# Side-chain changes in a nanobody against 4a-hydroxytetrahydrobiopterin dehydratase

Where a helix, a loop and neighbouring strands meet, a binder faces charged side chains, nonpolar patches and polar backbone close together. It must cover the nonpolar parts without leaving buried polar groups unpaired. That was the problem posed by this site on 4a-hydroxytetrahydrobiopterin dehydratase from the Bacteroidota/Chlorobiota group.

Target sequence: MDKLPEEEIKRLLTELPGWEYDGKSIKKIFSAKNYPAAMGFVTAIGGICQRKNHHPDFILMKFREIEVSFSTHSAGGITEKDIEIAKELENLPL

Starting nanobody (VHH): DVQLQESGGGLVQAGGSLRLSCAASGSVSDFLEMGWWRQAPGKEREFVARISRRGIILLADSVKGRFTISIDSAENTLALQMNRLKPEDTAVYYCFAYRNQVYWGQGTQVTVSS

This is the structural model for those sequences.
């Protein structure tokens, strides 16, 4: 899996509201309506990532806010795997 | 629940400048991200710019070097400074804000004449 050029990452992120590229990872903060919804969202992320055999750098939960960070460590950057997971997370209910 | 209102649009000659503002019904600091899209007649809606709560800015290539996006916490507004305007910048400009979902404003017309 080849890492994406920075300009391609930026172009792809224009279609993904809330996703940021910091030069190393793509990240987004999701805001759930309440704490149980946040816990359910974190669990759903885990399920999706396990099914795709591609896991986040971290998931950080602050009450109702969930920050996720993705990169492809073996590629030394962002790959299509990271973008595809970001797209799938956008389909999850919060 | 969230209401966004754009202002600052109008008619300007090519090479001129305009400053768009977007007022939000709540505090702009409550949003994770705010930004602008535009739509020219007969064309699909096009990304222009966005700024995150952390201050990370993304600009479309077509506006880099000409447009500046910022949040004014004191005025509780999102701003888009548009310089060196070209006729191809003519469009309805829409403010958006993201919190738990994306909210849109009603749009403000920008017309750039030759």
């Amino acid at each position: 899996m080849d890492k994406l050029p920075e300009e391609e990452i930026k172009r792809l992120l224009t279609e993904l509201p809330g996703w940021e590229y910091d030069g190393k990872s793509i990240k987004k903060i999701f805001s759930a309506k309440n704490y149980p919804a946040a816990m359910g969202f974190v669990t759903a992320i885990g399920g999706i990532c396990q099914r795709k055999n591609h896991h986040p750098d971290f998931i950080l939960m602050k009450f109702r806010e969930i920050e996720v960070s993705f990169s492809t460590h073996s590629a030394g950057g962002i790959t299509e795997k990271d973008i595809e997971i970001a797209k799938e997370l956008e389909n999850l209910p919060l | 629940d969230v209401q966004l209102q754009e202002s600052g649009g109008g008619l300007v000659q090519a090479g001129g400048s305009l400053r768009l503002s977007c007022a939000a019904s709540g505090s702009v600091s409550d949003f994770l991200e705010m930004g602008w899209w535009r739509q020219a007649p007969g064309k699909e809606r096009e990304f222009v710019a966005r700024i995150s709560r952390r201050g990370i800015i993304l600009l479309a290539d077509s506006v880099k070097g000409r447009f500046t996006i910022s949040i004014d916490s004191a005025e509780n507004t999102l701003a888009l400074q548009m310089n060196r305007l070209k006729p191809e910048d003519t469009a309805v400009y829409y403010c958006f804000a993201y919190r738990n979902q994306v909210y849109w404003g009603q749009g403000t017309q920008v017309t750039v004449s030759s």

Each reported effect rests on a computed assessment of a predicted structure, and nothing was measured. Numbering runs sequentially along each chain and follows no antibody scheme. Every variant was made from, and compared with, the best design so far, called the reference. The first reference was the starting nanobody, which had no reliable placement on the target.

## Leu32 to Ser and Tyr98 to Arg

This variant made Leu32 in the binder's CDR1 small and polar, and replaced Tyr98 in CDR3 with a cation. Neither original residue had assignable contacts. Predicted affinity fell, and the placement remained uncertain, so the structure offered no explanation.

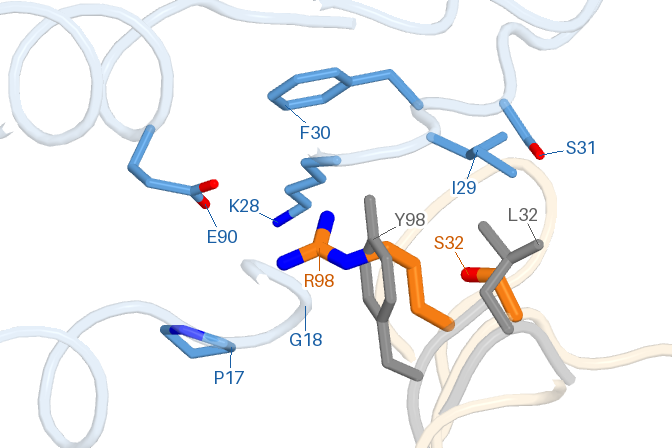
Leu32 to Ser and Tyr98 to Arg near target Pro17, Gly18 and Lys28 to Ser31, with old side chains gray, new ones orange and target residues blue. Throughout, dashed lines are the polar contacts of just the one model drawn; some don't hold up in repeat predictions, and the text doesn't count them.

## Leu32 to Pro

Leu32, still without known partners, was changed alone to proline. The modelled interface deteriorated. Proline restricts the backbone and removes an amide hydrogen, but without a dependable pose neither effect could be blamed.

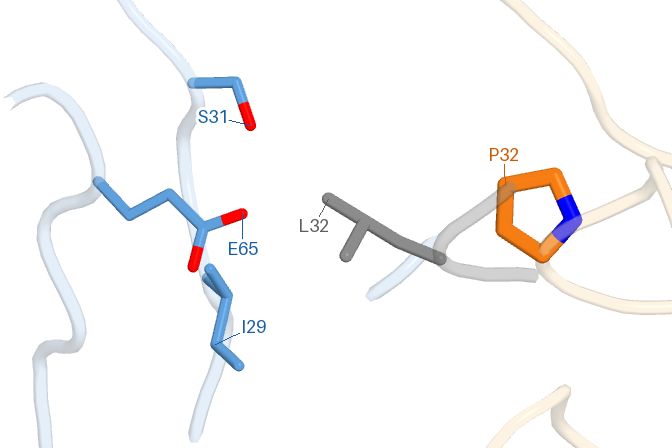
Leu32 to Pro, with target Ile29, Ser31 and Glu65.

## Glu33 to Arg and Tyr98 to Gln

The charge of Glu33 in CDR1 was reversed, and Tyr98 exchanged its ring for an amide. Their original contacts were unknown. The pair was predicted to weaken binding, and again no trustworthy complex emerged.

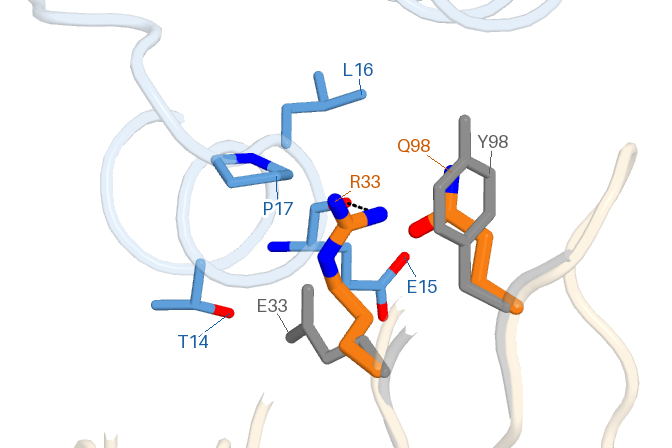
Glu33 to Arg and Tyr98 to Gln beside target Thr14 to Pro17, with the old binder laid onto the new pose.

## Arg50 to Lys and Tyr98 to Trp

Two conservative changes kept a cation at position 50 in CDR2 and an aromatic ring at 98, neither of which had established partners. The result was a predicted loss. The binder's position stayed unresolved, as did the cause.

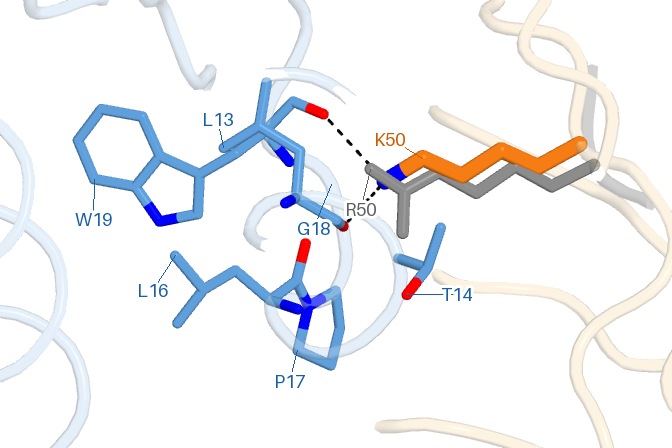
Arg50 to Lys, with target Leu13, Thr14 and Leu16 to Trp19.

## Glu33 to Asp and Arg50 to Leu

Glu33 was shortened by one methylene and Arg50 became nonpolar, with no known contacts at stake. Predicted binding was reduced. This variant also lacked a credible pose, and the two effects could not be separated.

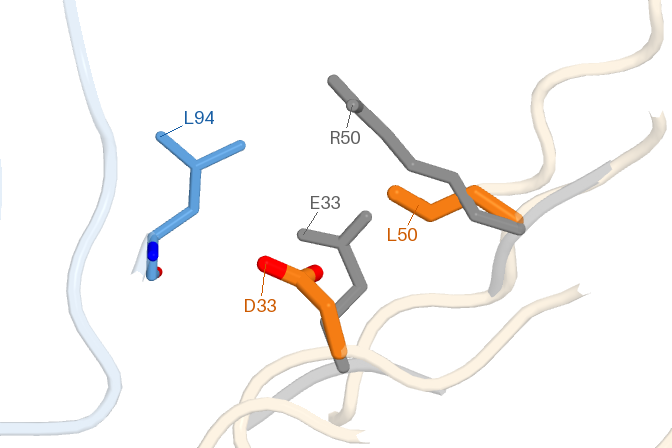
Glu33 to Asp and Arg50 to Leu, with target Leu94 and the old binder laid onto the new pose.

## Arg53 to Ile and Tyr98 to Phe

Arg53 in CDR2 became a branched hydrocarbon and Tyr98 lost its hydroxyl. What either had touched was uncertain. Predicted affinity fell, and no reliable contacts appeared to account for it.

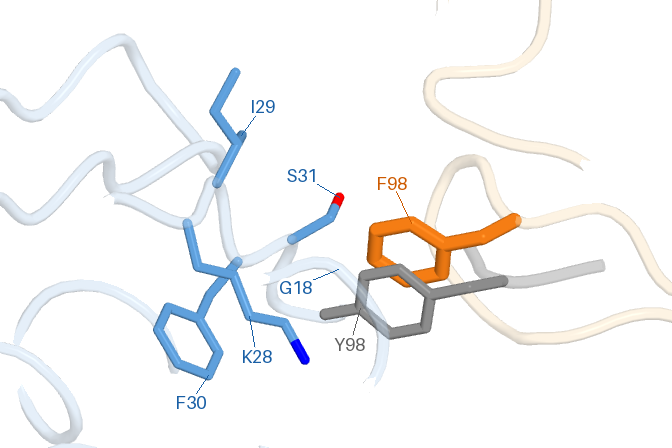
Tyr98 to Phe, with target Gly18 and Lys28 to Ser31.

## Glu33 to Asp

Glu33, which had no defined partner, was shortened with Arg50 left in place. The modelled interface improved greatly, and this variant became the reference.

The nanobody now adopted a well-defined pose, with Asp33 hydrogen bonding to the backbone of target Gly18. Glycine leaves its backbone accessible, and the shorter, less flexible side chain probably presented its carboxylate at a suitable distance. The same change had brought no gain alongside Leu50, which suggested that Arg50 mattered too.

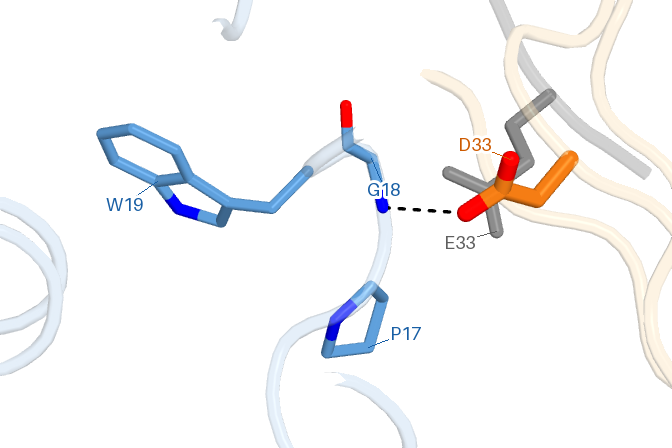
Glu33 to Asp, with target Pro17, Gly18 and Trp19.

## Ile56 to Phe and Leu58 to Ile

In CDR2, Ile56 had rested against target Glu20, and Leu58 against Lys10 and Leu13 of the target helix. Changing them to phenylalanine and isoleucine raised predicted affinity, and both were carried forward.

Phe56 reached target Lys10, Leu13, Glu20 and Tyr21, while Ile58 added Thr14 to the earlier helix contacts. Elsewhere, binder Leu32 met target Gly18, and binder Val102 drew back from target Pro17. A broad ring can cover the hydrocarbon portions of lysine and glutamate as well as nonpolar side chains. Wider packing plausibly explained the gain, though neither change was tested alone.

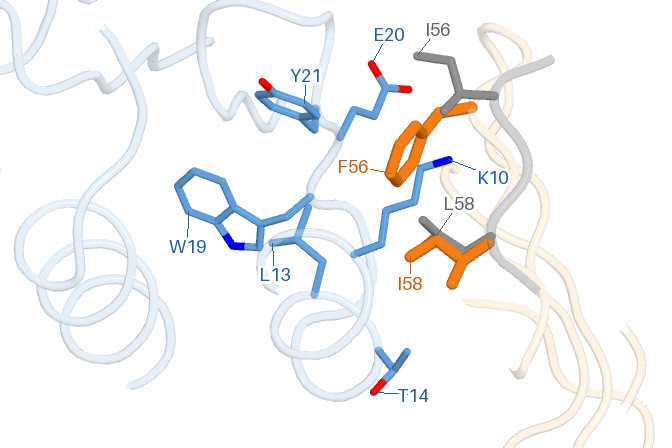
Ile56 to Phe and Leu58 to Ile, with target Lys10, Leu13, Thr14 and Trp19 to Tyr21.

## Phe56 to Tyr and Tyr98 to Gly

Phe56, lying between the target's helix and loop, gained a hydroxyl. Tyr98, which had contacted target Pro17, Gly18 and Lys28 and hydrogen bonded to that lysine, lost its side chain. Predicted affinity fell sharply, and the pose became unreliable. Removing the Tyr98 contacts was a plausible cause, but the new hydroxyl could also have contributed.

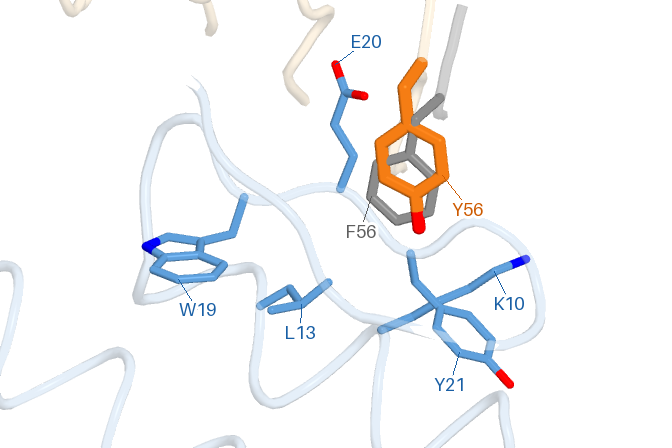
Phe56 to Tyr, with target Lys10, Leu13 and Trp19 to Tyr21.

## Arg54 to Lys and Phe56 to Ala

Arg54 in CDR2 had lain against target Glu20 and formed salt bridges with it and Glu67. It became lysine, while Phe56, which bridged helix and loop, was cut to alanine. A large predicted loss followed, with no dependable pose. Lysine kept the charge but lacked arginine's broad hydrogen-bonding group, and alanine could not cover the ring's patch. Either might have been responsible.

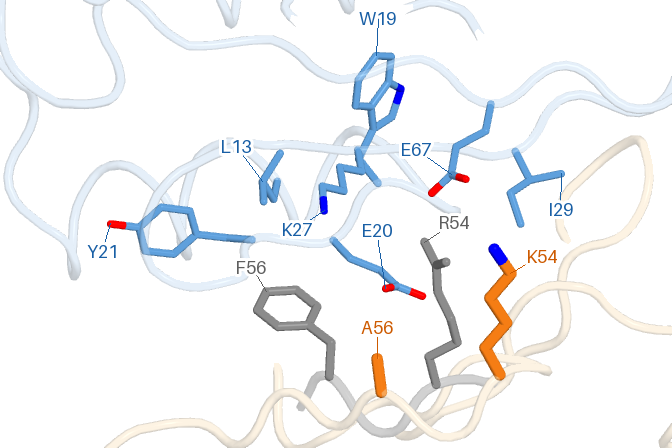
Arg54 to Lys and Phe56 to Ala, with target Leu13, Glu20, Tyr21 and Glu67 among the residues drawn.

## Asp33 to Gln

Asp33, bonded to the backbone of target Gly18, was replaced by a longer, neutral amide. Predicted binding was reduced.

Gln33 lay against target Gly18 and bonded to the backbone of both Gly18 and Trp19, and binder Val102 regained target Pro17. However, binder Leu32, Arg54 and Phe56 lost packing against target Gly18, Glu20 and Leu13, respectively. The extra length may have shifted the binder, costing more than the added bond supplied.

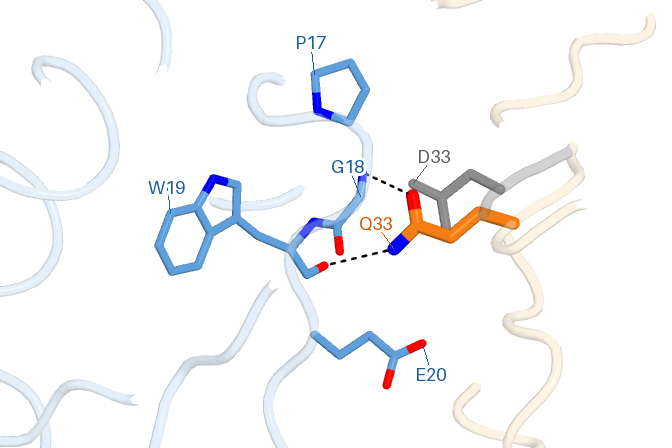
Asp33 to Gln, with target Pro17 to Glu20.

## Ser52 to Met

Ser52 in CDR2 had touched target Glu20 and hydrogen bonded to it. With methionine in its place, the modelled interface deteriorated badly.

Met52 contacted target Trp19 and Glu20 but made no hydrogen bond. Binder Asp33 and Val102 gained packing on the target loop, whereas binder Leu32 lost target Gly18 and Phe56 lost Leu13. The larger side chain probably crowded a close approach to the loop.

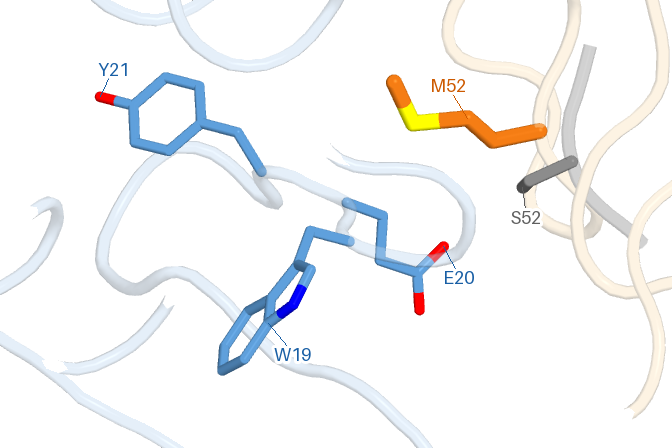
Ser52 to Met, with target Trp19, Glu20 and Tyr21.

## Ser52 to Tyr and Phe56 to Tyr

Ser52 and Phe56, both in contact with target Glu20, became tyrosines. The combination was predicted to weaken binding severely, and the binder could no longer be placed with confidence. Bulk at 52 was a reasonable suspect after the methionine result, although Tyr56 had also appeared in an earlier large loss.

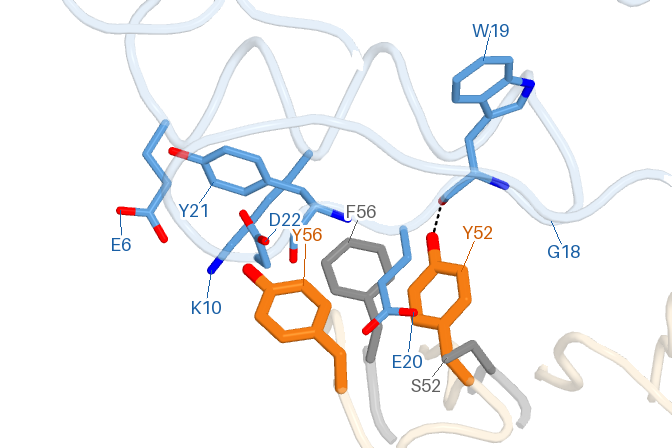
Ser52 to Tyr and Phe56 to Tyr, with target Glu6, Lys10 and Gly18 to Asp22.

## Asp33 to Trp and Tyr98 to Leu

Asp33 and Tyr98 had both engaged target Gly18, and Tyr98 had also reached Pro17 and Lys28. They became tryptophan and leucine. Predicted affinity dropped steeply, leaving no well-defined complex. An indole was probably too large for the aspartate's place, and leucine could not hydrogen bond to the lysine, but their shares of the loss were unknown.

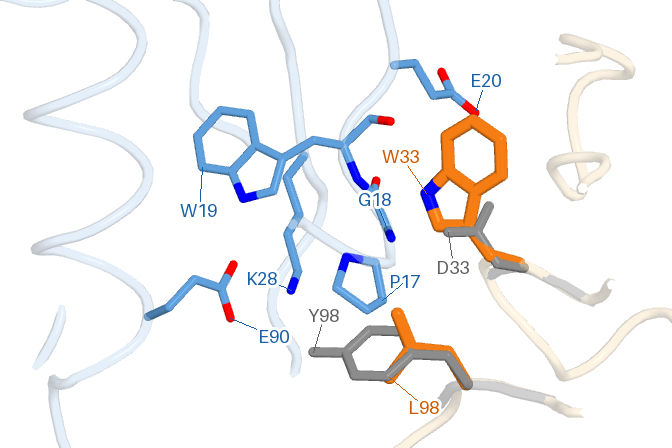
Asp33 to Trp and Tyr98 to Leu, with target Pro17 to Glu20, Lys28 and Glu90 and the variant laid onto the earlier design's pose.

## Phe56 to Val and Ile57 to Arg

Valine replaced the widely contacting Phe56, and arginine replaced Ile57, which had only grazed target Lys10. Predicted binding was greatly reduced, and the pose became uncertain. The smaller side chain may have uncovered the helix-loop patch, or the new cation may have been repelled by the target's lysine.

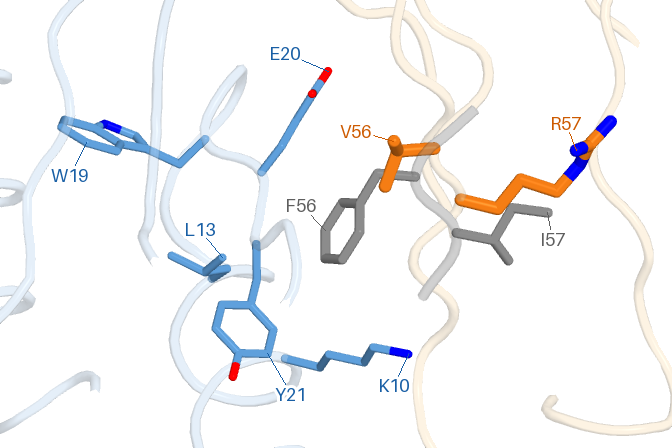
Phe56 to Val and Ile57 to Arg, with target Lys10, Leu13 and Trp19 to Tyr21.

## Asp33 to Asn and Ile57 to Glu

Asp33, the partner of target Gly18, became its neutral counterpart, and Ile57, at the fringe of target Lys10, became an acid. Predicted binding was essentially unchanged, and the reference stood.

Asn33 bonded to the backbone of target Pro17 and Trp19 instead, while Glu57 remained marginal. Binder Arg50 and Val102 gained target Pro17, and Leu32 lost Gly18. Binder Phe56 traded target Lys10 and Leu13 for Asp22. A short polar group at 33 thus seemed workable without a charge, although Glu57 could have masked a cost.

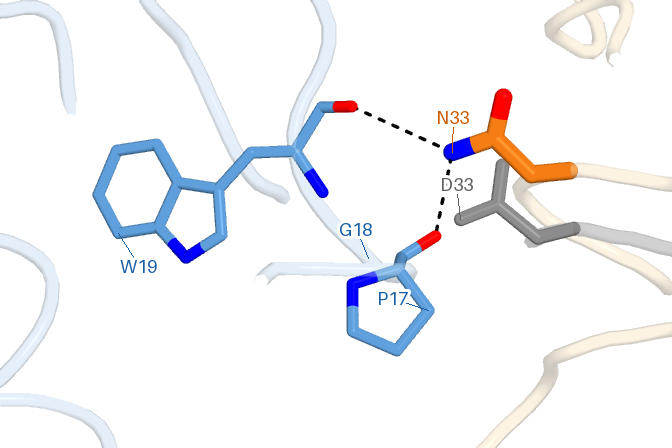
Asp33 to Asn, with target Pro17, Gly18 and Trp19.

## Ser52 to Gly and Val102 to Tyr

Ser52 gave up the side chain that bonded to target Glu20, and Val102 in CDR3, which only brushed target Pro17, became tyrosine. The result was a predicted gain, and this variant became the reference.

Tyr102 settled against target Pro17. Gly52 scarcely met target Glu20, but the backbones of binder Arg53 and Arg54 now hydrogen bonded to it. Binder Leu32 gained target Lys28, while Arg54 lost its salt bridge to Glu20 and Ile58 lost Thr14. Glycine may have let CDR2 close around the glutamate, and aromatic rings pack well on proline. The credit could not be divided.

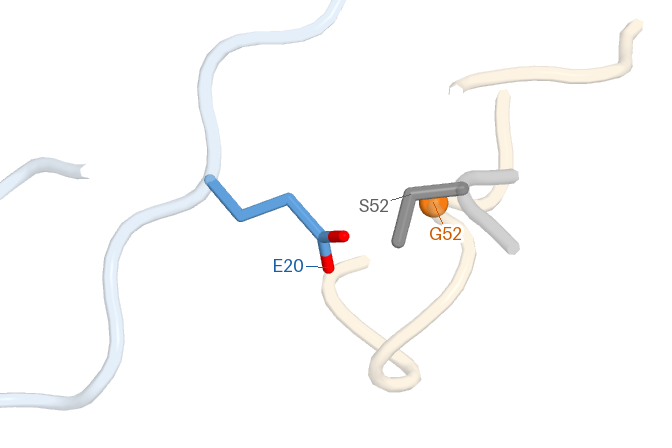
Ser52 to Gly, with target Glu20.

## Arg50 to Lys and Arg54 to Gly

Arg50 had bonded to the backbone of target Leu13, Leu16 and Trp19. Arg54 had contacted target Glu20 through both backbone and side chain, and paired with Glu67. With lysine at 50 and glycine at 54, predicted affinity fell.

Lys50 bonded to the backbone of target Leu13 and Thr14 and touched Thr14, leaving Leu16 and Trp19 behind. Gly54 kept only the backbone bond to target Glu20. Binder Asp33 gained target Pro17, but Arg53 lost its Glu20 bond and Leu32 lost Lys28 and Ile29. The loss probably reflected lysine's narrower span, the missing salt bridge, or both.

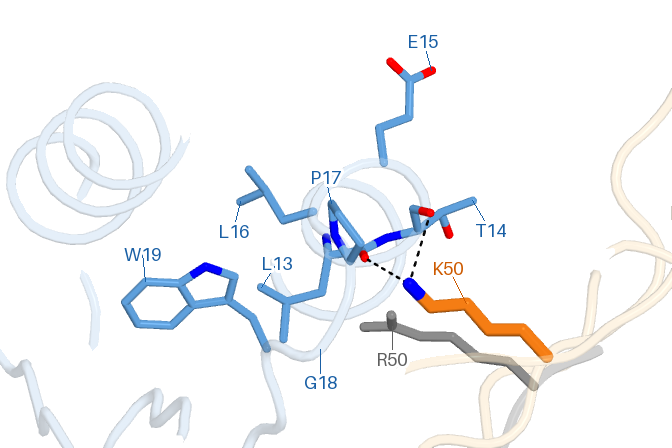
Arg50 to Lys, with target Leu13 to Trp19.

## Phe56 to Tyr

Phe56 had covered target Lys10, Leu13, Glu20 and Tyr21, and its backbone bonded to Glu20. Here it gained a hydroxyl with no accompanying change. The modelled interface deteriorated markedly.

Tyr56 touched the same residues, but the backbone bonds from binder positions 55 and 56 to target Glu20 disappeared, as did packing between binder Tyr98 and target Gly18. Accommodating the hydroxyl probably displaced CDR2. This suggested that Tyr56 had also contributed to the earlier losses in which it appeared.

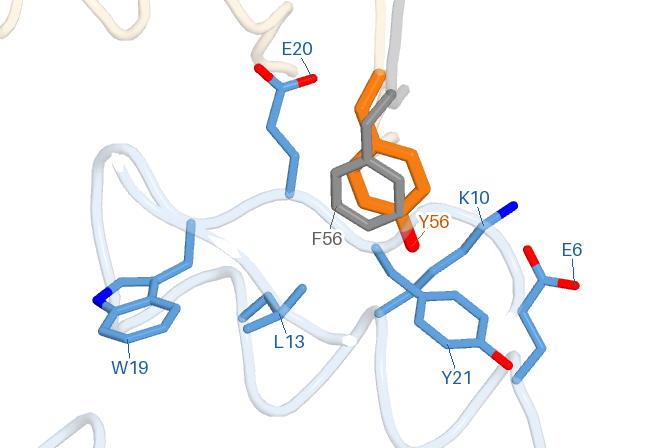
Phe56 to Tyr, with target Glu6, Lys10, Leu13 and Trp19 to Tyr21.

## What this target wants from a binder

The best design carried Glu33 to Asp, Ser52 to Gly, Ile56 to Phe, Leu58 to Ile and Val102 to Tyr. Its modelled interface was well defined and far better than that of the start.

Final sequence: DVQLQESGGGLVQAGGSLRLSCAASGSVSDFLDMGWWRQAPGKEREFVARIGRRGFIILADSVKGRFTISIDSAENTLALQMNRLKPEDTAVYYCFAYRNQYYWGQGTQVTVSS

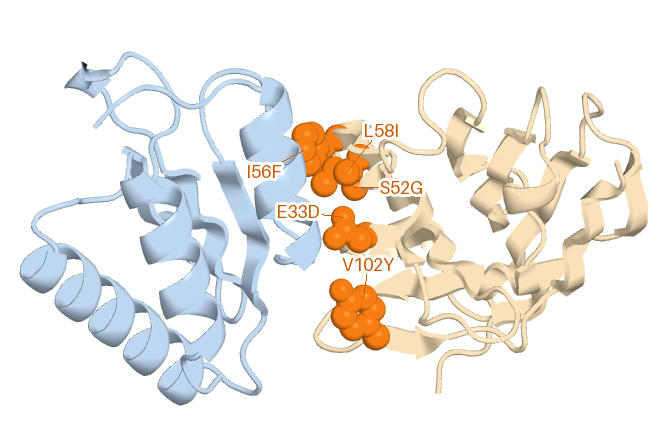
The whole final complex, with the target pale blue, the binder pale orange and side chains that differ from the start as orange spheres.

The predictions favored polar groups matched to the backbone of the target loop. Binder position 33 suited a short side chain, with aspartate at target Gly18 giving the clearest gain, while Arg50 spanned target Leu13, Leu16 and Trp19. The backbone of binder residues 53 to 56 held target Glu20, with tiny Gly52 beside it, and Arg54 paired with target Glu67.

Around these bonds, the predictions favored close packing: binder Phe56 between helix and loop, Ile58 and framework Phe47 on the helix, and Tyr98 and Tyr102 on target Pro17. Toward the target strands, binder Leu32 touched Lys28 and Ile29, Tyr98 bonded to Lys28, and Asn100 bonded to the backbone of Ser31. Several of these residues were changed only in pairs, or never, so their individual worth remained uncertain.

Single changes argued most clearly against a longer side chain at 33, bulk at 52 and a hydroxyl on the ring at 56. Paired changes also cautioned against shrinking position 56 or replacing Arg50, Arg54 or Tyr98. Throughout, a new contact brought little predicted benefit when it came at the expense of the neighbouring fit.